# Mutating a nanobody against a Chromatiales Xcc1710-like protein

Target, an Xcc1710-like domain-containing protein from a Chromatiales bacterium: MQFNREQSGGNIIRSFSAGELRINDAIFTNHVIVSTDTIIENWSPEKIMNLSIADFSEVLSATPEVIVFGTGITQTFPPGALMTDILRQGVGFEVMDTGAACRTFNILAAEQRNVIAALLVR

Starting nanobody, numbered sequentially: EVQLVESGGGLVQPGGSLRLSCAASGVTGDVLLMGWFRQAPGKGREFVATHVILDGTERTNYADSVKGRFTISRDNAGNSVYLQMNSLRAEDTAVYYCLFIPPDEDPDDFVAPYWGQGTQVTVSS

A model of the two together, with the target as the first chain:
């Protein structure tokens, strides 16, 4: 029902499977950072065990209310120091598998919350 | 195909009340998010209230400008959402839209939000 759709366009995550993410009409095979109006597709984070605040510096500069971190097909927890460092900046940090992160992003974005999804596409 | 029909708008004096309804048809199963947004002349669409069911947990959210005056509720059986609007003010004048997000039936595909056509609320003395 495109007649009633917002014309300024927000990012809506349409599908996710291992190695493939669809946002609106575009397909991504790399890791991405998604906000309501921006997609950063050259995100190259360290492996989860080595993640640090530096991997999220561009996300944090946008001052989101919450970061939803999708860790791939299965949930894997990053180092506790990373979670602590992000929370100290007053930013929520939610870790889940990428499929769940996509759903969570779509809900929060629909509520016009200041949410950013950081998604591992694997 | 999902269709959303809003009703209950109208002209009301400041301090008055209105109850908006939104009925969804073509939706089978549970609904993940039901909500209300509004758009005043010359402004962007503004969040008003949502009712969300996620992972078995219910929550409601309200814009600060309507907290304590508006109440969102839903019909357990009919996939309808309501907005009770009390203590209405001139700044509440807007077209009110309902929003639905049904749950995904395919874990790989996500359903985009559905929007209604809107119902006019005018608060004027």
């Amino acid at each position: 029902m495109q007649f009633n759709r917002e014309q300024s366009g927000g990012n809506i995550i349409r599908s996710f499977s291992a190695g493939e993410l669809r946002i609106n009409d575009a397909i991504f095979t790399n890791h991405v950072i998604v906000s309501t109006d921006t997609i950063i597709e050259n995100w190259s984070p360290e492996k989860i065990m080595n993640l640090s605040i530096a991997d999220f510096s561009e996300v944090l500069s946008a001052t989101p209310e919450v970061i939803v971190f999708g860790t791939g097909i299965t949930q894997t927890f990053p180092p506790g120091a990373l979670m602590t460092d992000i929370l100290r900046q007053g930013v929520g940090f939610e870790v889940m598998d990428t499929g769940a992160a996509c759903r969570t992003f779509n809900i929060l974005a629909a509520e016009q919350r200041n949410v950013i999804a950081a998604l591992l596409v694997r | 195909e999902v269709q959303l029909v809003e009703s209950g708008g109208g002209l009301v004096q400041p301090g008055g009340s209105l109850r908006l309804s939104c009925a969804a048809s073509g939706v089978t199963g549970d609904v993940l998010l039901m909500g209300w947004f509004r758009q005043a002349p010359g402004k962007g669409r503004e969040f008003v209230a949502t009712h969300v069911i996620l992972d078995g947990t219910e929550r409601t959210n309200y814009a600060d400008s309507v907290k304590g005056r508006f109440t969102i509720s839903r019909d357990n059986a009919g996939n309808s959402v309501y907005l009770q609007m009390n203590s209405l003010r001139a700044e509440d004048t807007a077209v009110y839209y309902c929003l639905f997000i049904p749950p995904d039936e395919d874990p790989d595909d996500f359903v985009a939000p559905y929007w209604g056509q809107g119902t006019q609320v005018t608060v004027s003395s």

The binder began across two target surfaces. Its CDR1, CDR2 and framework met helical Ile107 and Glu111 and neighboring Gln112, while CDR3 ran alongside the strand carrying Arg14 and Ser15. All structures and binding effects here were computed, not measured.

## Val31Ala and Phe110Ile

Val31 in CDR1 had no steady contact. Phe110 in CDR3 packed against target Ile13 through Phe16, Cys102 and Arg103, and paired backbones with Arg14. Grafting both mutations onto the starting design loosened its predicted grip, and they were dropped. No reliable pose emerged. Isoleucine may have lacked the ring's reach while offering nothing polar in exchange.

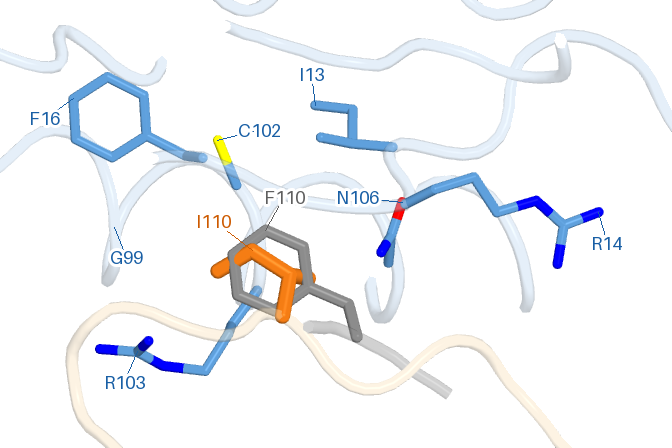
Phe110Ile near target Arg14, Phe16 and Arg103, with the old side chain gray, the new one orange and target residues blue. Dashes in these pictures mark polar contacts in a single prediction; some don't hold up in repeat predictions, and the text doesn't count them.

## Leu33Ile and Asp109Thr

Leu33 in CDR1 rested on target Glu111, and Asp109 in CDR3 grazed Arg14 and Ser15. The model suggested far lower affinity, so the starting design stayed. The placement was uncertain, leaving no contacts to explain the loss.

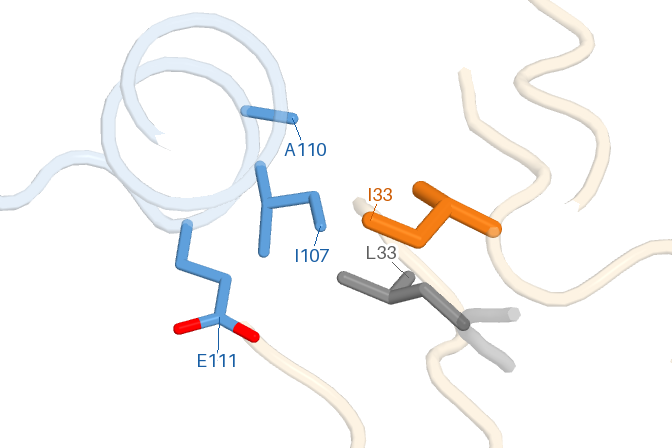
Leu33Ile beside target Ile107, Ala110 and Glu111.

## Asp108Gly

Asp108 in CDR3 formed a backbone hydrogen bond with target Phe16. Against the starting design, the mutant was predicted to bind more strongly, and it became the incumbent. Glycine kept that bond, and binder Leu32 gained packing on target Arg103. Removing the side chain probably let the loop settle more comfortably.

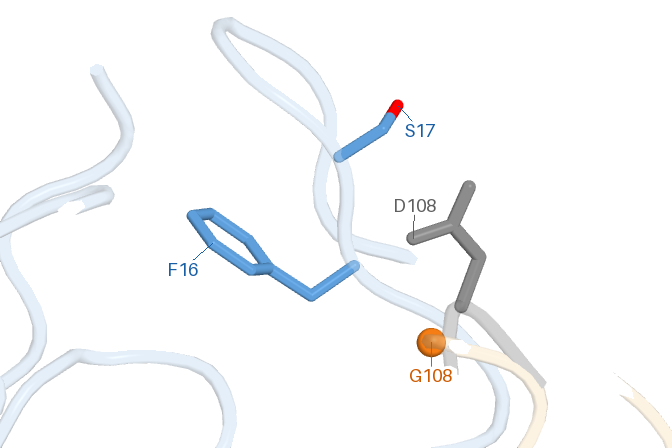
Asp108Gly beside target Phe16 and Ser17.

## Gly108Pro

Gly108 held the backbone bond to target Phe16. Putting proline there greatly loosened the predicted grip, so glycine stayed. No dependable pose was found. Proline lacks an amide hydrogen and restricts the backbone, either of which could have disrupted the pairing.

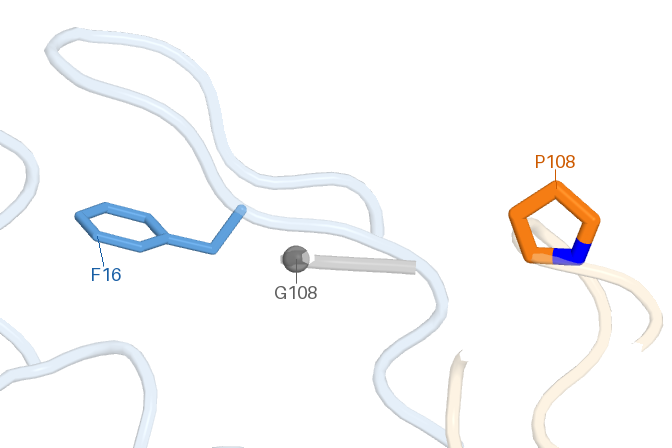
Gly108Pro near target Phe16, laid onto the earlier pose.

## Pro103Glu and Phe110Glu

Pro103 in CDR3 had no lasting contact, whereas Phe110 packed broadly between the target's strand and helix. The model suggested higher affinity, and both mutations were kept. Binder Glu110 formed salt bridges with target Arg14 and Arg22, while binder Glu103 brushed target Arg103. Binder Leu33 shifted to target Ile107, and Phe37 to target Ala110. The acids plausibly suited this arginine-rich surface, though neither was tested alone.

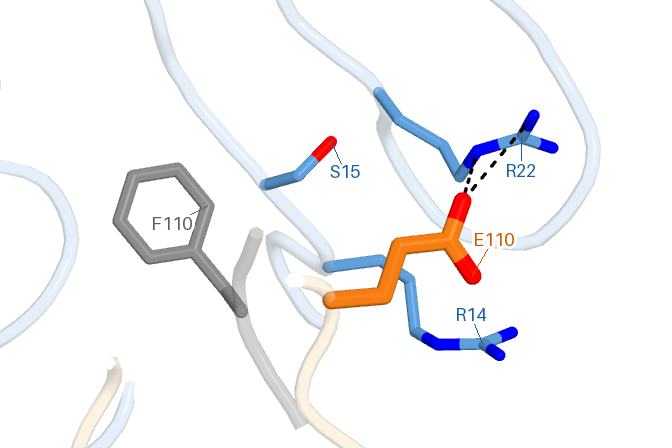
Phe110Glu with target Arg14, Ser15 and Arg22, the old binder laid onto the new pose.

## Val31Ala and Pro113Arg

Val31 remained out of contact, and Pro113 in CDR3 packed on target Ile12. Compared with the incumbent, predicted binding was far weaker, and the pair was discarded. Binder Arg113 touched target Ile12 and Ala110 and paired backbones with Glu6, but binder Asp104 lost its salt bridge to target Arg103. In this background, the new contacts may have displaced the loop.

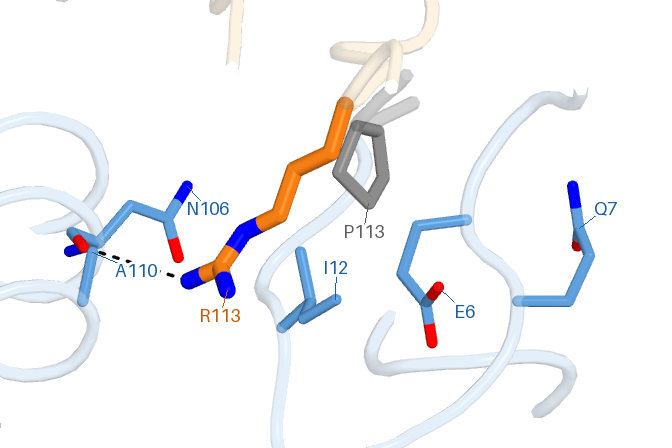
Pro113Arg among target Glu6, Ile12 and Ala110.

## Asp109Pro

Asp109 only skimmed target Arg14 and Ser15. Grafting proline onto the incumbent sharply loosened its predicted grip, and aspartate stayed. The model settled on no clear pose. The loop, as it then stood, may have been unable to absorb the constraint.

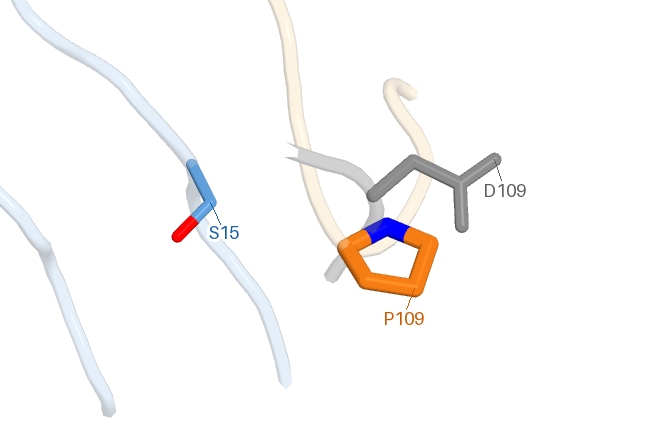
Asp109Pro beside target Ser15.

## Ile101Leu and Val111Ile

In CDR3, Ile101 grazed target Ile12 and Ala110, while Val111 packed on Arg14 and hydrogen-bonded to it through the backbone. Modelled affinity rose, making this the incumbent. Ile111 preserved those interactions, Leu101 lightly touched target Asn106, and binder Glu103 packed on target Arg103. The reshaped hydrophobic side chains perhaps fitted better without disturbing the strand pairing.

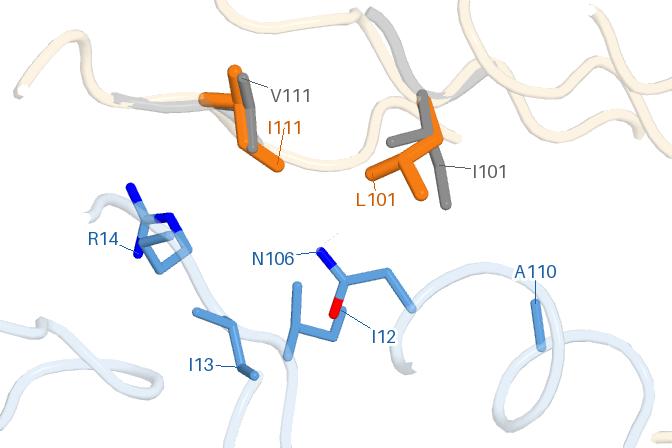
Ile101Leu and Val111Ile near target Ile12, Arg14 and Asn106.

## Leu54Lys and Pro113Ile

Leu54 in CDR2 lay against target Arg103, and Pro113 against Ile12. Relative to the incumbent, predicted binding was much weaker, so neither mutation was kept. The pose was unresolved. Lysine beside arginine could have caused repulsion, though isoleucine may also have contributed.

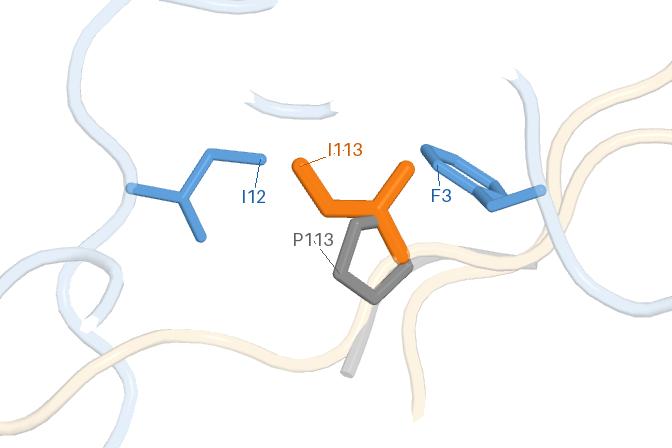
Pro113Ile near target Phe3 and Ile12, laid onto the earlier pose.

## Leu32Phe and Thr50Ser

Leu32 in CDR1 packed on target Arg103 and Ile107, and Thr50 in CDR2 hydrogen-bonded to Glu111. Adding the pair greatly loosened the predicted grip, and the incumbent stood. Ser50 kept the bond, but Phe32 held only Ile107. Binder Leu54 lost target Arg103, and binder Asn61 lost Glu111. A bulkier ring or a missing methyl may have shifted the fit along the helix.

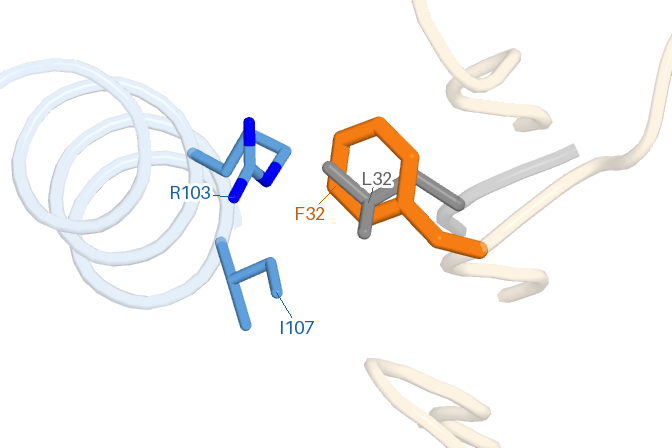
Leu32Phe against target Arg103 and Ile107.

## Glu103Asp and Pro113Met

Binder Glu103 packed on target Arg103, and Pro113 on Ile12. The model put affinity far lower, and both mutations were dropped. Met113 retained Ile12. Asp103 bridged to target Arg103, but binder Asp104 lost its own bridge there, and binder Glu110 and Ile111 lost some contact with Arg14. The new salt bridge apparently just replaced an existing one.

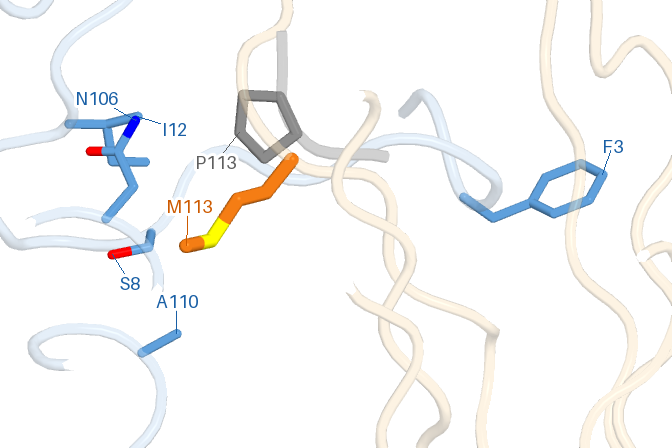
Pro113Met near target Ser8, Ile12 and Ala110.

## Leu32Phe and Ala112Glu

Leu32 contacted target Arg103 and Ile107, while Ala112 in CDR3 brushed Arg14. Against the incumbent, computed binding was far weaker, and the design was set aside. Glu112 formed no salt bridge. Phe32 again missed target Arg103, as did binder Leu54 and Glu103. The repetition suggested that the ring fitted poorly, although it was never tested alone.

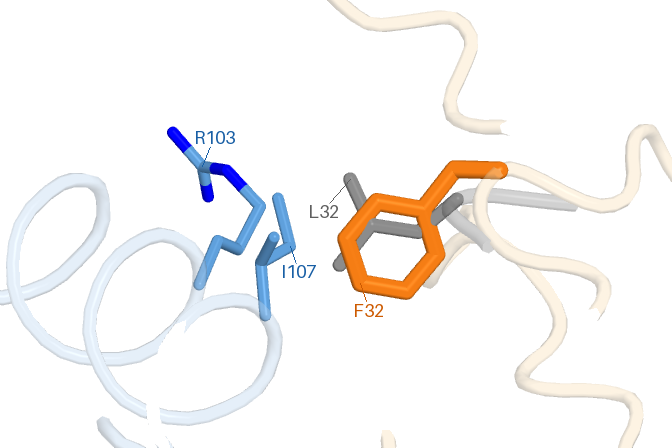
Leu32Phe beside target Arg103 and Ile107.

## Thr50Ser and Gly108Leu

Thr50 bonded to target Glu111, and Gly108 to the Phe16 backbone. Grafting these mutations onto the incumbent loosened its predicted grip considerably, and neither was retained. Ser50 still reached Glu111, but Leu108 had no steady contact, and binder Leu54 and Asp104 lost target Arg103. Leucine's bulk may have pushed the loop off the strand, although serine could have shared the blame.

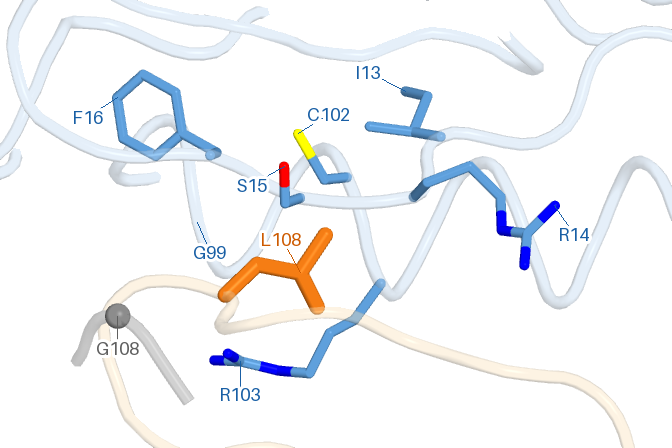
Gly108Leu near target Ser15, Phe16 and Arg103, the old binder laid onto the new pose.

## Pro102Ile and Pro113Arg

Pro102 in CDR3 made no consistent contact, and Pro113 sat on target Ile12. The model suggested higher affinity, and this became the incumbent. Ile102 stayed out of contact, while binder Arg113 packed on target Gly9 and Ile12 and hydrogen-bonded to the Gly10 backbone. Binder Glu103 bridged to target Arg103, and binder Leu54 and Leu101 gained Ile107. Unlike before, the arginine reached the glycine-rich loop, perhaps because the surrounding CDR3 had changed.

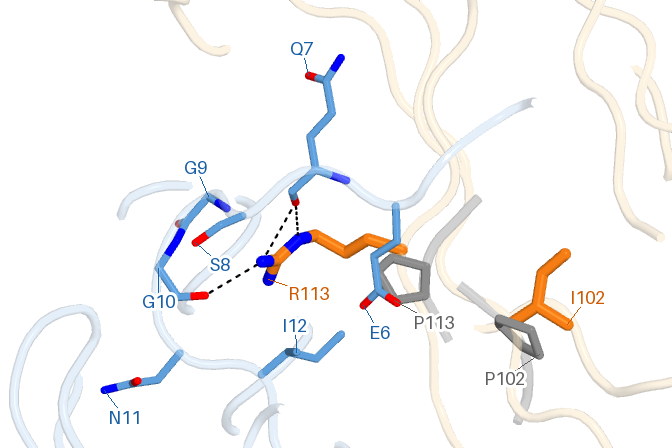
Pro102Ile and Pro113Arg, shown with target Glu6 through Ile12.

## Val31Ala

Val31 still had no steady partner. Compared with the incumbent, predicted binding was about equivalent, so valine stayed. Alanine made no contact either, though binder Arg113 gained a bond to the target's Ser8 backbone. This neutrality hinted that the earlier losses involving Val31Ala came from its companion mutations.

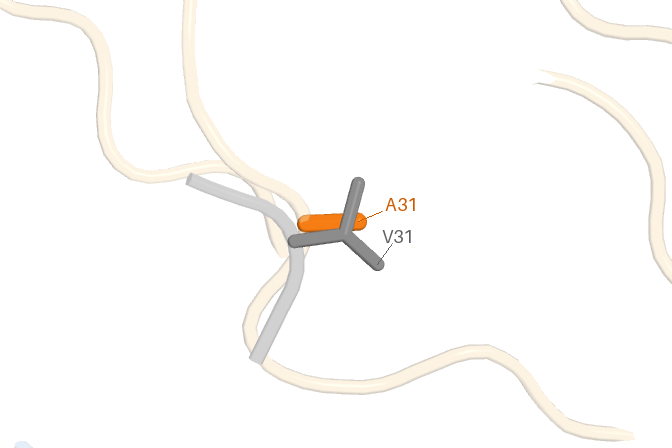
Val31Ala, with no target residue close enough to draw.

## Val52Phe and Tyr114Leu

Val52 in CDR2 packed on target Ile107, and Tyr114 in CDR3 had no stable contact. Introducing both loosened the predicted grip, and the incumbent remained. Phe52 spread onto target Glu111, and Leu114 grazed Arg5. Despite gains elsewhere, binder Arg59 lost its salt bridge to Glu111, and Leu54 lost Ile107. The ring may have crowded both neighbors.

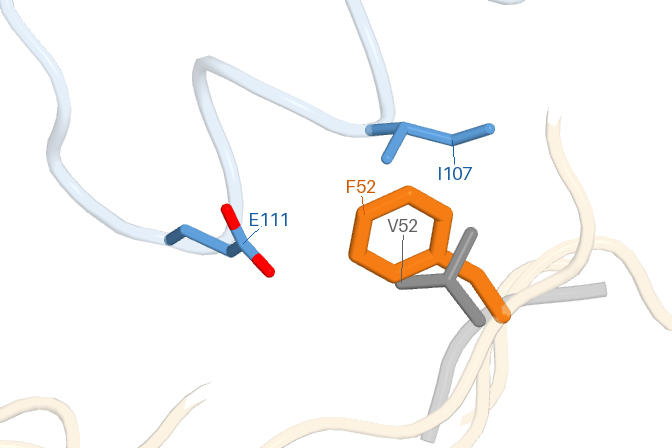
Val52Phe against target Ile107 and Glu111.

## Leu99Met, Asp109Pro and Ala112Gly

These CDR3 residues touched the target only lightly: Leu99 at Ala110, Asp109 at Arg14 and Ser15, and Ala112 at Ile12 and Arg14. Modelled affinity came out higher, and all three mutations were kept. Their own contacts were unchanged, but binder Arg113 gained bonds to the target's Ser8 and Gly9 backbones, and binder Asn61 packed on Glu111. Glycine's flexibility or the intervening mutations may have accommodated the previously costly proline.

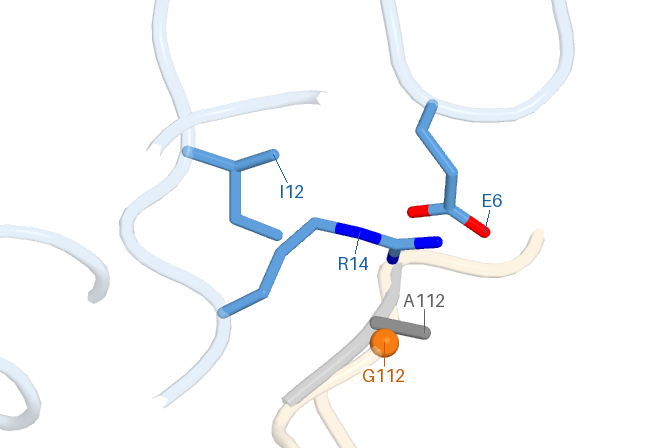
Ala112Gly near target Glu6, Ile12 and Arg14.

## Tyr114Arg

Tyr114 still lacked a steady partner. Against the incumbent, predicted binding was about the same, so tyrosine stayed. Arg114 found no partner either. Binder Arg113 gained a bond to the target's Asn11 backbone, while Glu110 lost its bridge to target Arg22, possibly an even trade.

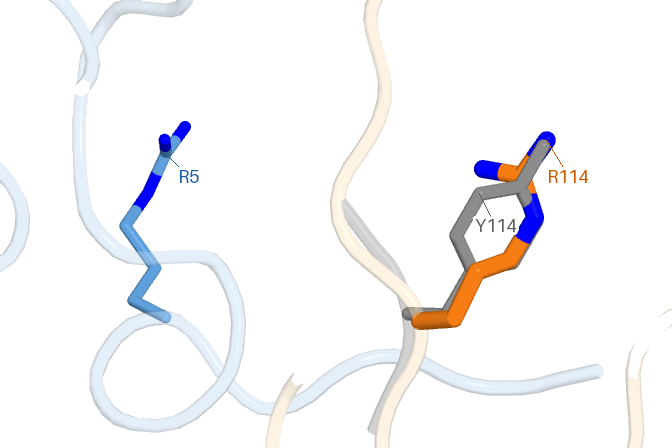
Tyr114Arg near target Arg5.

## What the target favors

The best design carried Leu99Met, Ile101Leu, Pro102Ile, Pro103Glu, Asp108Gly, Asp109Pro, Phe110Glu, Val111Ile, Ala112Gly and Pro113Arg, all in CDR3. It was predicted to bind far better than the start, with a confidently modelled interface.

Final sequence: EVQLVESGGGLVQPGGSLRLSCAASGVTGDVLLMGWFRQAPGKGREFVATHVILDGTERTNYADSVKGRFTISRDNAGNSVYLQMNSLRAEDTAVYYCMFLIEDEDPGPEIGRYWGQGTQVTVSS

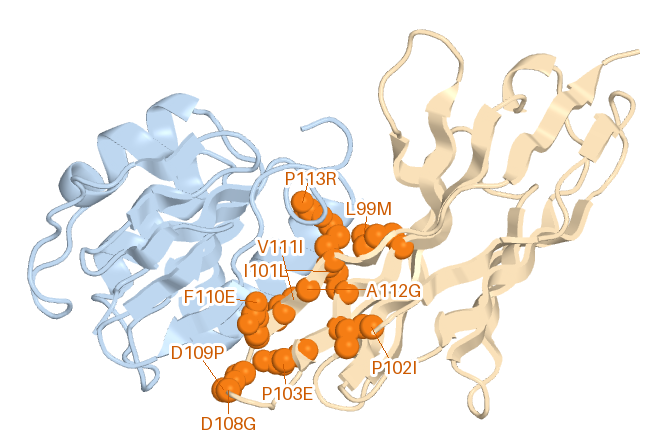
The final complex, with the target pale blue, the binder pale orange and the changed side chains as orange spheres.

Along the target's helix, the predictions favored aliphatic binder residues: Leu32, Leu33, Val52, Leu54 and Leu101 covered Arg103, Asn106 and Ile107. Target Glu111 paired with binder Thr50 and Arg59, and Gln112 with the framework backbone at positions 45 and 47.

The target's arginines favored acids, with binder Glu103 at Arg103 and Glu110 near Arg14 and Arg22. Its strand suited backbone pairing from binder Ile111, and glycine did best at binder position 108. The target's Ser8 to Gly10 backbone accepted hydrogen bonds from binder Arg113.

The predictions disfavored proline or leucine at binder position 108, phenylalanine at 32 or 52, serine at 50 and lysine at 54, though most were tested only in pairs. Pro109 and Arg113 each appeared in both losing and winning designs, so they were best judged together with the surrounding loop.